Designing an antibody against an EthD domain-containing protein

An asparagine sits at the end of a helix in the middle of this binding site, with exposed leucines nearby. Its amide can both give and accept hydrogen bonds. The target is an EthD domain-containing protein from Gammaproteobacteria, and the binder is an antibody Fv with heavy (HC) and light (LC) chains.

Target sequence: MMKLICIVKRLPELSYEEFLDHWCYQHADLIKKYADVLGINRYVQSQSIESREIQSQMTSLRNMTDFDFDGIAELWYPSLEIHLNSRNTLEGAQALEEIIADEKRFIDLSRSRMWYSCEYTVL

Starting design: VH: QVQLVQSGAEVKKPGASVKVSCKASGYTFTDYTINWVRQATGQGLEWMGGMFPRERVAGYAQKFQGRVTMTTNTAISTAYMELSSLRSEDTAVYYCVRTSNEYEDGELLRLFEPWGQGTLVTVSS VL: QSVLTQPPSASGTPGQRVTISCSGSSSLMGFFSISWYQQLPGTAPKLLIYSDNKRASGVPDRFSGSKSGTSASLAIGGLQSEDEADYYCAAVPRVGSLLLVFGGGTRLTVL

Computed backbone of the complex, before any changes:
Amino acid sequence: MMKLICIVKRLPELSYEEFLDHWCYQHADLIKKYADVLGINRYVQSQSIESREIQSQMTSLRNMTDFDFDGIAELWYPSLEIHLNSRNTLEGAQALEEIIADEKRFIDLSRSRMWYSCEYTVL
Amino acid sequence: QVQLVQSGAEVKKPGASVKVSCKASGYTFTDYTINWVRQATGQGLEWMGGMFPRERVAGYAQKFQGRVTMTTNTAISTAYMELSSLRSEDTAVYYCVRTSNEYEDGELLRLFEPWGQGTLVTVSS
Amino acid sequence: QSVLTQPPSASGTPGQRVTISCSGSSSLMGFFSISWYQQLPGTAPKLLIYSDNKRASGVPDRFSGSKSGTSASLAIGGLQSEDEADYYCAAVPRVGSLLLVFGGGTRLTVL
């Protein structure tokens, strides 16, 4: 099992509410539509919670620098092979193109990050 | 100076396997993908599959699933395509081709060049 | 089996302009780029056009490509006897993919 983690920064012209509306409805519906084609087993959107006092205490205790982002998307795949091969069909390539085109409508991709990971459950 | 040089022609019997090699030079082998395309005599071009060399992940056209294996040896910059359970319909010229990734005006472009010279595989009884 | 349709043949006389068409579904043509290949008899294919309308290195400017709606075209101006060849369009995903989808090919004869 492999996971793709995406740290997402919204386009500068969008409010957080406009960003969430697109992300949680329009983009989520698109992911649901193409999940089977793209081999996505699970898709989770993690929205920021407003908790400035507590969060500031946690980051200050660790001398952390600011890292400004609007949310995290997580996508699970059975393997890297299945993930890479899903785009090697007409249907999969078209699906991925459509998802990326929709990302450009609400995500500042240059200020966003993604990476692959595997999970080890400790608790 | 980017080149793909393929192994020589092969004659095989039905039911046998063939393994065609494609040696790359003039570029960093793991930075690009290698694809395989075949052409039966008097017929069009048919994509068979390809390989991401760094990830060691192959992807195959549905028609060839279960009969084709694509591998690489990165130490010698060489890609391989092996087709098993050969039939007379598999008589064709087999090409390797590199897929380059180019950025132009902020867009990711995909170019299929260069092509290898081709390897004729003849399947006859 | 091709999802891209090309006429099986085309012809012209030296000096004329010839166009070769390539058509597909609206989703394919909208999301994929079109490339064009020339195959001279007994040789490997050679890239002519990529990204719908961009010439590959070393290709004369009398070769041009375009795409509109569900159709793409290769135009060859100032036709020469050396242009007698097979021509293939291909659909190429704009994302990182191994996929390459060919049209059926067009045999160009120079009369």

Residues are numbered sequentially along each chain. All structures and outcomes here are computed, and none has been checked in the laboratory.

The asparagine is target N88. At the start, LC CDR-L3 runs along target R87 to L90 and reaches A93, L96 and E97 on the following helix. CDR-L1 also covers that helix, while HC CDR-H2 meets target E81, L84 and N85. Each mutant is compared with the reference, the best design so far, which is initially the starting design.

HC G59, in CDR-H2, only grazes target N85 and N88. What happens when G59S gives it a hydroxyl?

Prediction: The mutant scores below the reference. Serine hydrogen-bonds to both asparagines and LC V95 reaches target I100, but HC E55, V57 and A58 lose contacts with target L84, E81 and N85, respectively. Accommodating a side chain may displace the rest of the loop.

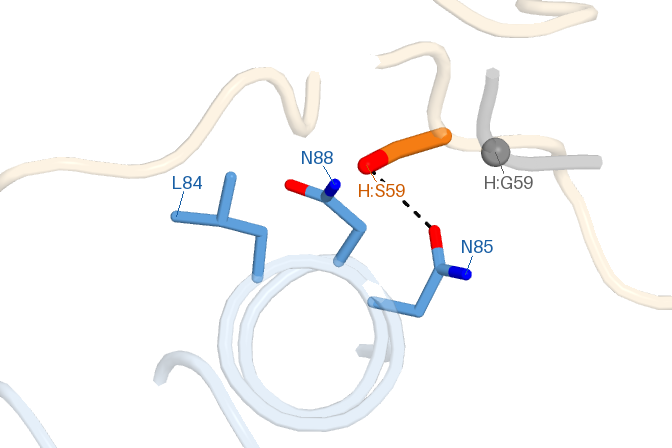
HC G59S near target L84, N85 and N88, with the old side chain gray, the new one orange and target residues blue. Each close-up shows one of several predicted models, with close polar atoms joined by dashes; the description keeps to bonds found in a majority of the models.

HC R56, also in CDR-H2, has no lasting contact with the target. How does R56K fare?

Prediction: The ranking is essentially unchanged. Lysine keeps the positive charge and likewise stays clear of the target, which probably explains the tolerance.

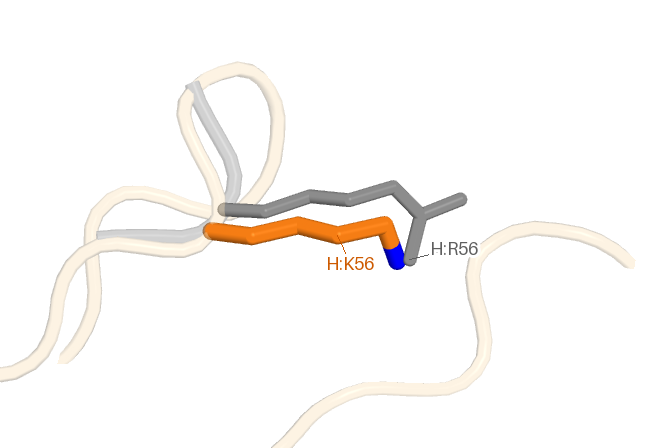
HC R56K, with no target residue near enough to draw.

LC L28 in CDR-L1 brushes target L90 and Q94, while LC L98 in CDR-L3 rests against target N88 and bonds to it through the backbone. What do L28I and L98N do together?

Prediction: The mutant ranks worse, and its placement on the target is too uncertain to read contacts. Either the altered branching at LC 28 or the loss of a hydrophobic side chain at LC 98 could be responsible.

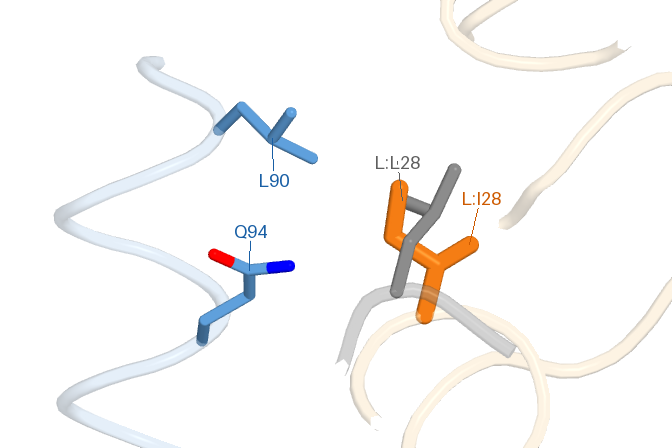
LC L28I beside target L90 and Q94.

LC S97, in CDR-L3, lies against target R87 and hydrogen-bonds to both its backbone and target N88. What follows from S97V?

Prediction: The score falls far below the reference, and no reliable binding arrangement emerges. Valine lacks a hydroxyl and is bulkier, so it likely leaves polar partners unsatisfied in a tight space.

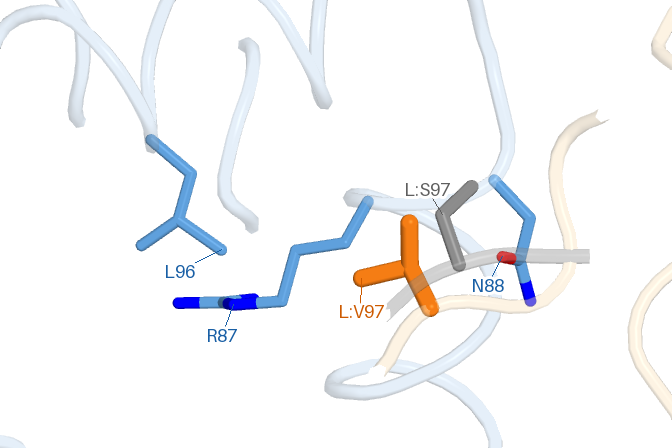
LC S97V among target R87, N88 and L96.

LC S27 in CDR-L1 skims target Q94, and LC P93 in CDR-L3 sits against target A93. What is the effect of S27H with P93R?

Prediction: This pair ranks much worse, with no dependable placement. Arginine may crowd the target helix or remove proline's restraint on the loop, though the histidine could also contribute.

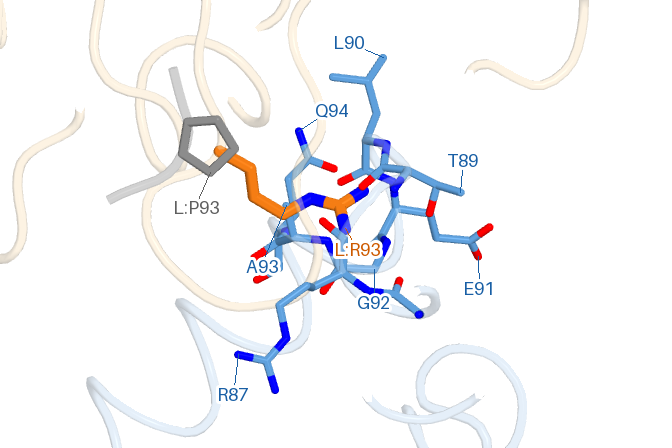
LC P93R laid onto the earlier design's pose, with target S86, R87 and T89 through Q94.

HC G59 lightly touches target N85 and N88. LC V95, in CDR-L3, contacts target L96 and E97, with a backbone hydrogen bond to the latter. How does the design respond to HC G59N plus LC V95N?

Prediction: The modelled interface deteriorates sharply, leaving the binder's position unclear. One asparagine puts a polar group beside a target leucine, and the other adds bulk where serine was already unfavorable. Their effects cannot be separated.

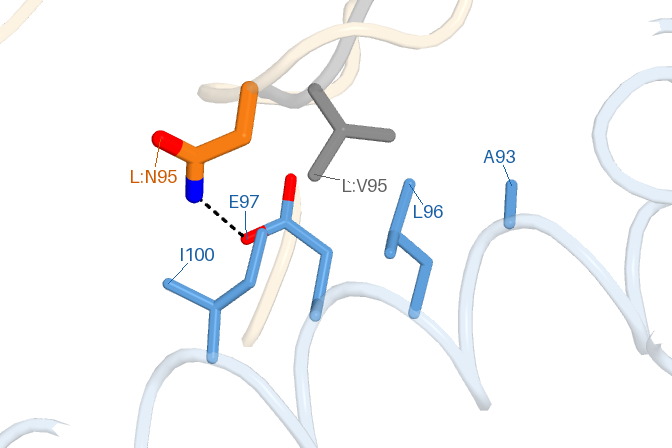
LC V95N near target A93, L96, E97 and I100.

HC G59A adds just a methyl group to the glycine that borders target N85 and N88. Where does this mutant rank?

Prediction: It ranks worse, even though alanine nestles against target N88. Since serine and alanine each add contact yet lower the ranking, the loop probably needs glycine's small size or backbone freedom.

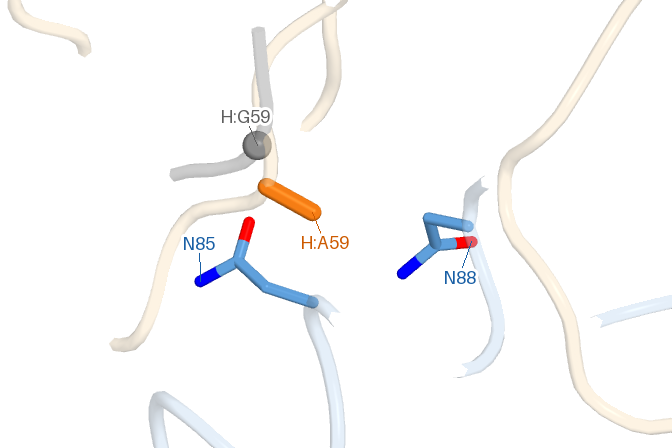
HC G59A beside target N85 and N88.

In CDR-L1, LC F31 leans on target E97 and E98, and LC F32 covers target L90, A93 and Q94. What comes of replacing both rings through F31L and F32A?

Prediction: The mutant scores about level with the reference. LC L31 touches target Q94, while LC A32 makes no persistent contact. LC V95 gains target A93, and LC R94 loses its backbone bond to target E97. The rings appear dispensable, perhaps because neighboring contacts compensate.

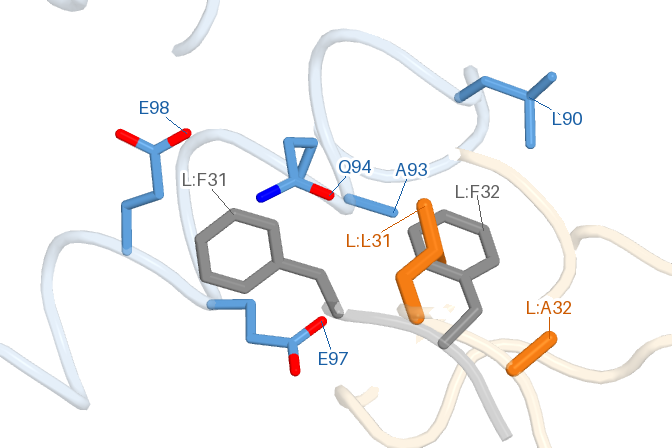
LC F31L and F32A with target L90, A93, Q94, E97 and E98.

LC L98 meets target N88 with both side chain and backbone. What does shortening it through L98A do?

Prediction: The modelled interface deteriorates. The backbone bond survives, but the packing against target N88 disappears. Other contacts rearrange: HC V57 reaches target L80 and HC Y60 bonds to target N85 in place of HC A58, while HC E55 leaves target L84 and LC R94 loses its salt bridge to target E97. Leucine's bulk may help seat both chains.

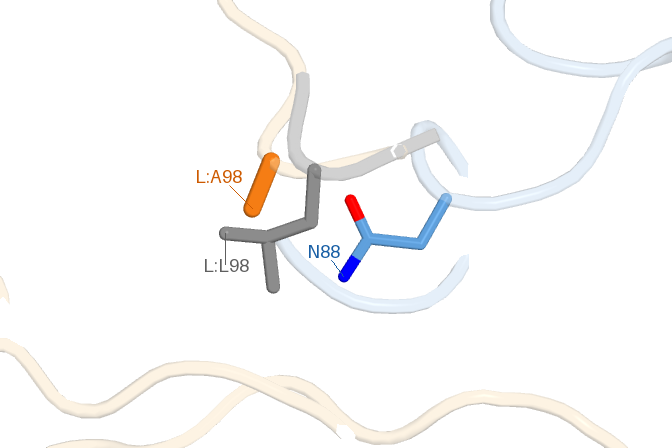
LC L98A next to target N88.

HC A58, in CDR-H2, hydrogen-bonds to target N85 through its backbone. What happens with A58P?

Prediction: The mutant scores above the reference and replaces it. The bond persists, presumably through the carbonyl, since proline has no backbone NH. No new contact explains the gain, but the ring may hold the loop in a suitable shape.

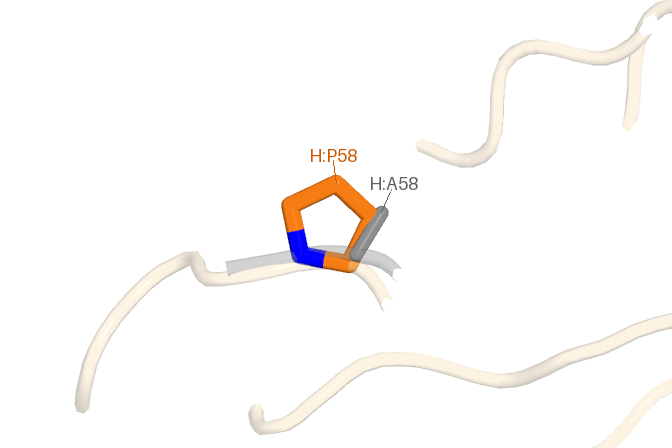
HC A58P, with no target residue close enough to be shown.

Next door, HC V57 fits against target E81 and L84. How does V57A compare?

Prediction: It ranks worse. Alanine only just reaches target L84, and HC P58 loses its bond to target N85. Valine's branched side chain seems to fill space against the helix and support its neighbor.

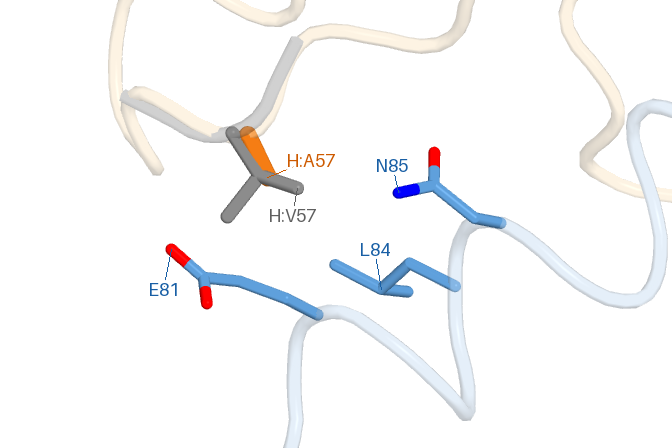
HC V57A facing target E81, L84 and N85.

HC F52, in CDR-H2, touched target L84 in the starting design but has no consistent contact in the current reference. LC F32 still covers target L90, A93 and Q94. What results from HC F52W with LC F32L?

Prediction: The modelled interface improves, and both changes are carried forward. Tryptophan reaches target L84 and N88, while the new leucine keeps only target L90. LC L28, F31 and V95 gain contact with target L90, Q94 and A93, respectively. A larger ring on one side and a smaller residue on the other may fit more snugly, but neither change can be credited alone.

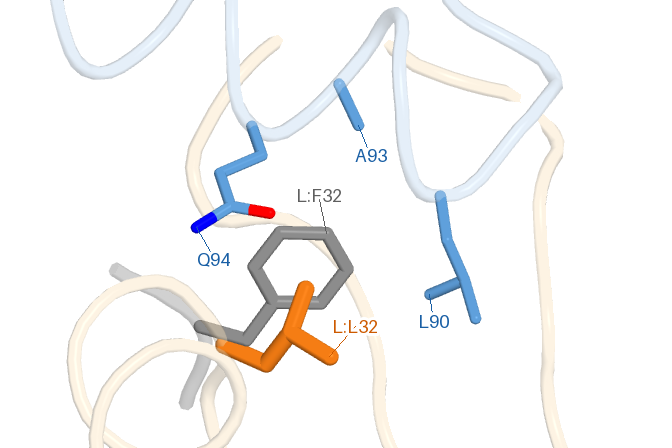
LC F32L near target L90, A93 and Q94.

LC L98 continues to lie against target N88 and bond to it through the backbone. What if L98R makes it long and charged?

Prediction: The mutant scores far below the reference. The backbone bond remains, but the binder shifts and the packing against target N88 is lost. So are the contacts of HC W52 with target L84, LC V95 with target A93 and LC G96 with target R87. Taken with the alanine result, this suggests a need for a medium-sized hydrophobic side chain.

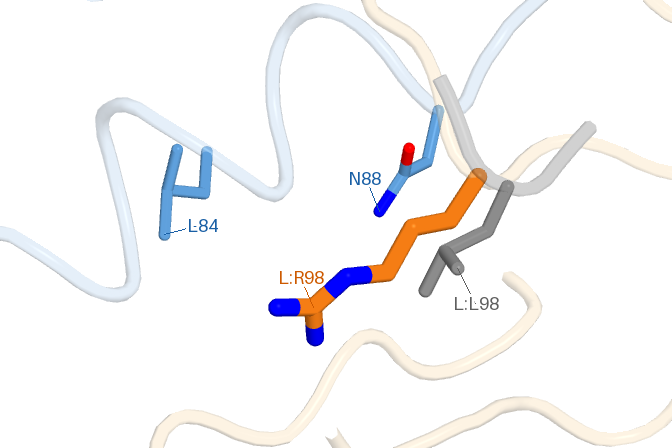
LC L98R with target L84 and N88.

LC G96, in CDR-L3, makes a backbone hydrogen bond to target R87. What is the outcome of G96P?

Prediction: The mutant ranks better and becomes the reference. The bond to target R87 stays, although LC R94 loses its salt bridge to target E97. The contacts do not explain the gain; proline may stiffen the loop in its bound shape.

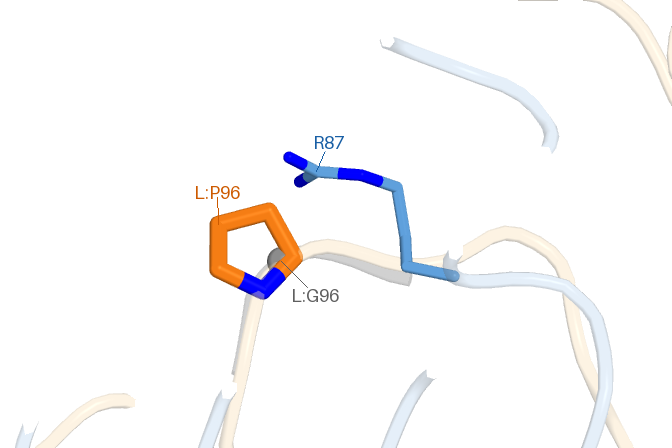
LC G96P beside target R87.

HC E55, in CDR-H2, lies along target L80 and L84. How does an aromatic ring fare there, in E55Y?

Prediction: The ranking barely moves, so the reference stays. Tyrosine touches target L80 but gives up L84, and the salt bridge from LC R94 to target E97 returns. These differences may roughly cancel.

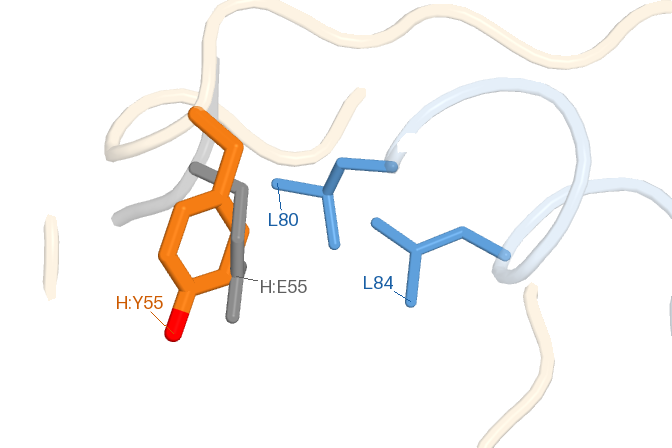
HC E55Y against target L80 and L84.

HC V57 contacts target E81 and L84, and LC S27 is at the fringe of target Q94. What do HC V57P and LC S27G do in combination?

Prediction: The modelled interface deteriorates greatly. Both new residues keep their predecessors' contacts, but HC W52 loses target L84 and HC E55 loses target L80 and L84. Consecutive prolines at HC 57 and 58 may distort CDR-H2, though a contribution from the glycine cannot be excluded.

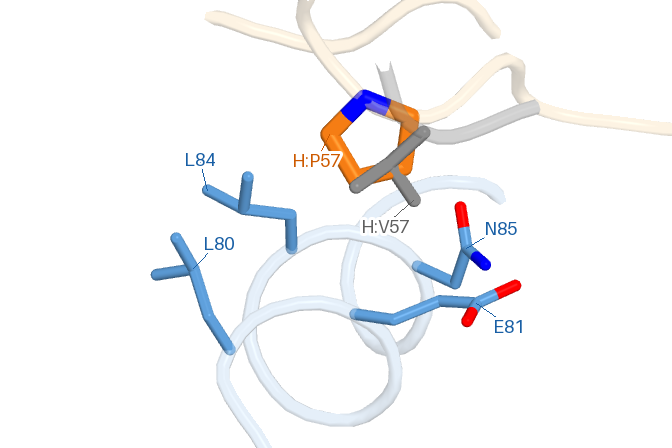
HC V57P among target L80, E81, L84 and N85.

The best design carries HC F52W and A58P with LC F32L and G96P. It ranks far better than the start, and its predicted interface is moderately confident.

Final design: VH: QVQLVQSGAEVKKPGASVKVSCKASGYTFTDYTINWVRQATGQGLEWMGGMWPRERVPGYAQKFQGRVTMTTNTAISTAYMELSSLRSEDTAVYYCVRTSNEYEDGELLRLFEPWGQGTLVTVSS VL: QSVLTQPPSASGTPGQRVTISCSGSSSLMGFLSISWYQQLPGTAPKLLIYSDNKRASGVPDRFSGSKSGTSASLAIGGLQSEDEADYYCAAVPRVPSLLLVFGGGTRLTVL

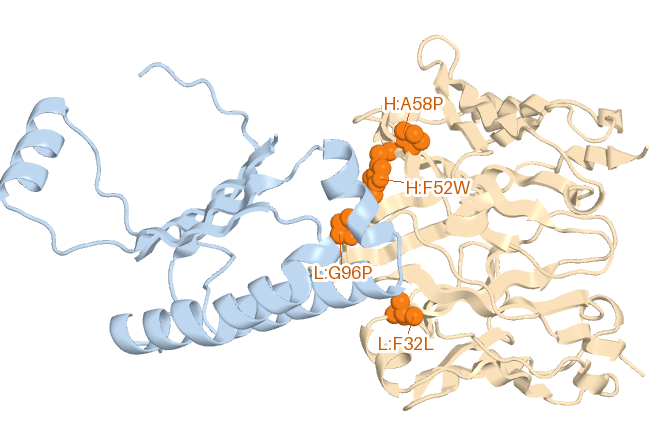
The whole final complex, with the target pale blue, the binder pale orange and side chains that differ from the start as orange spheres.

For this target, the predictions favor a small hydrogen-bonding residue beside hydrophobic packing at target R87 and N88, supplied by LC S97 and L98. Target L84 and its neighbors suit valine at HC 57, along with tryptophan at HC 52, which also hydrogen-bonds to target N85 in the final model. Target L90, A93 and L96 are covered by nonpolar residues, including LC L32, P93, V95 and L99, although the tryptophan and LC L32 are supported only as a pair. Proline is favored at HC 58 and LC 96, where it preserves backbone bonds to target N85 and R87.

The predictions argue against adding a side chain at HC 59, shrinking HC 57, putting valine at LC 97, or placing alanine or arginine at LC 98. HC V57P, LC P93R and LC V95N also call for caution, though each appears only with another change. HC 55 and 56 tolerate the substitutions tried, and a design can rank better without the salt bridge to target E97.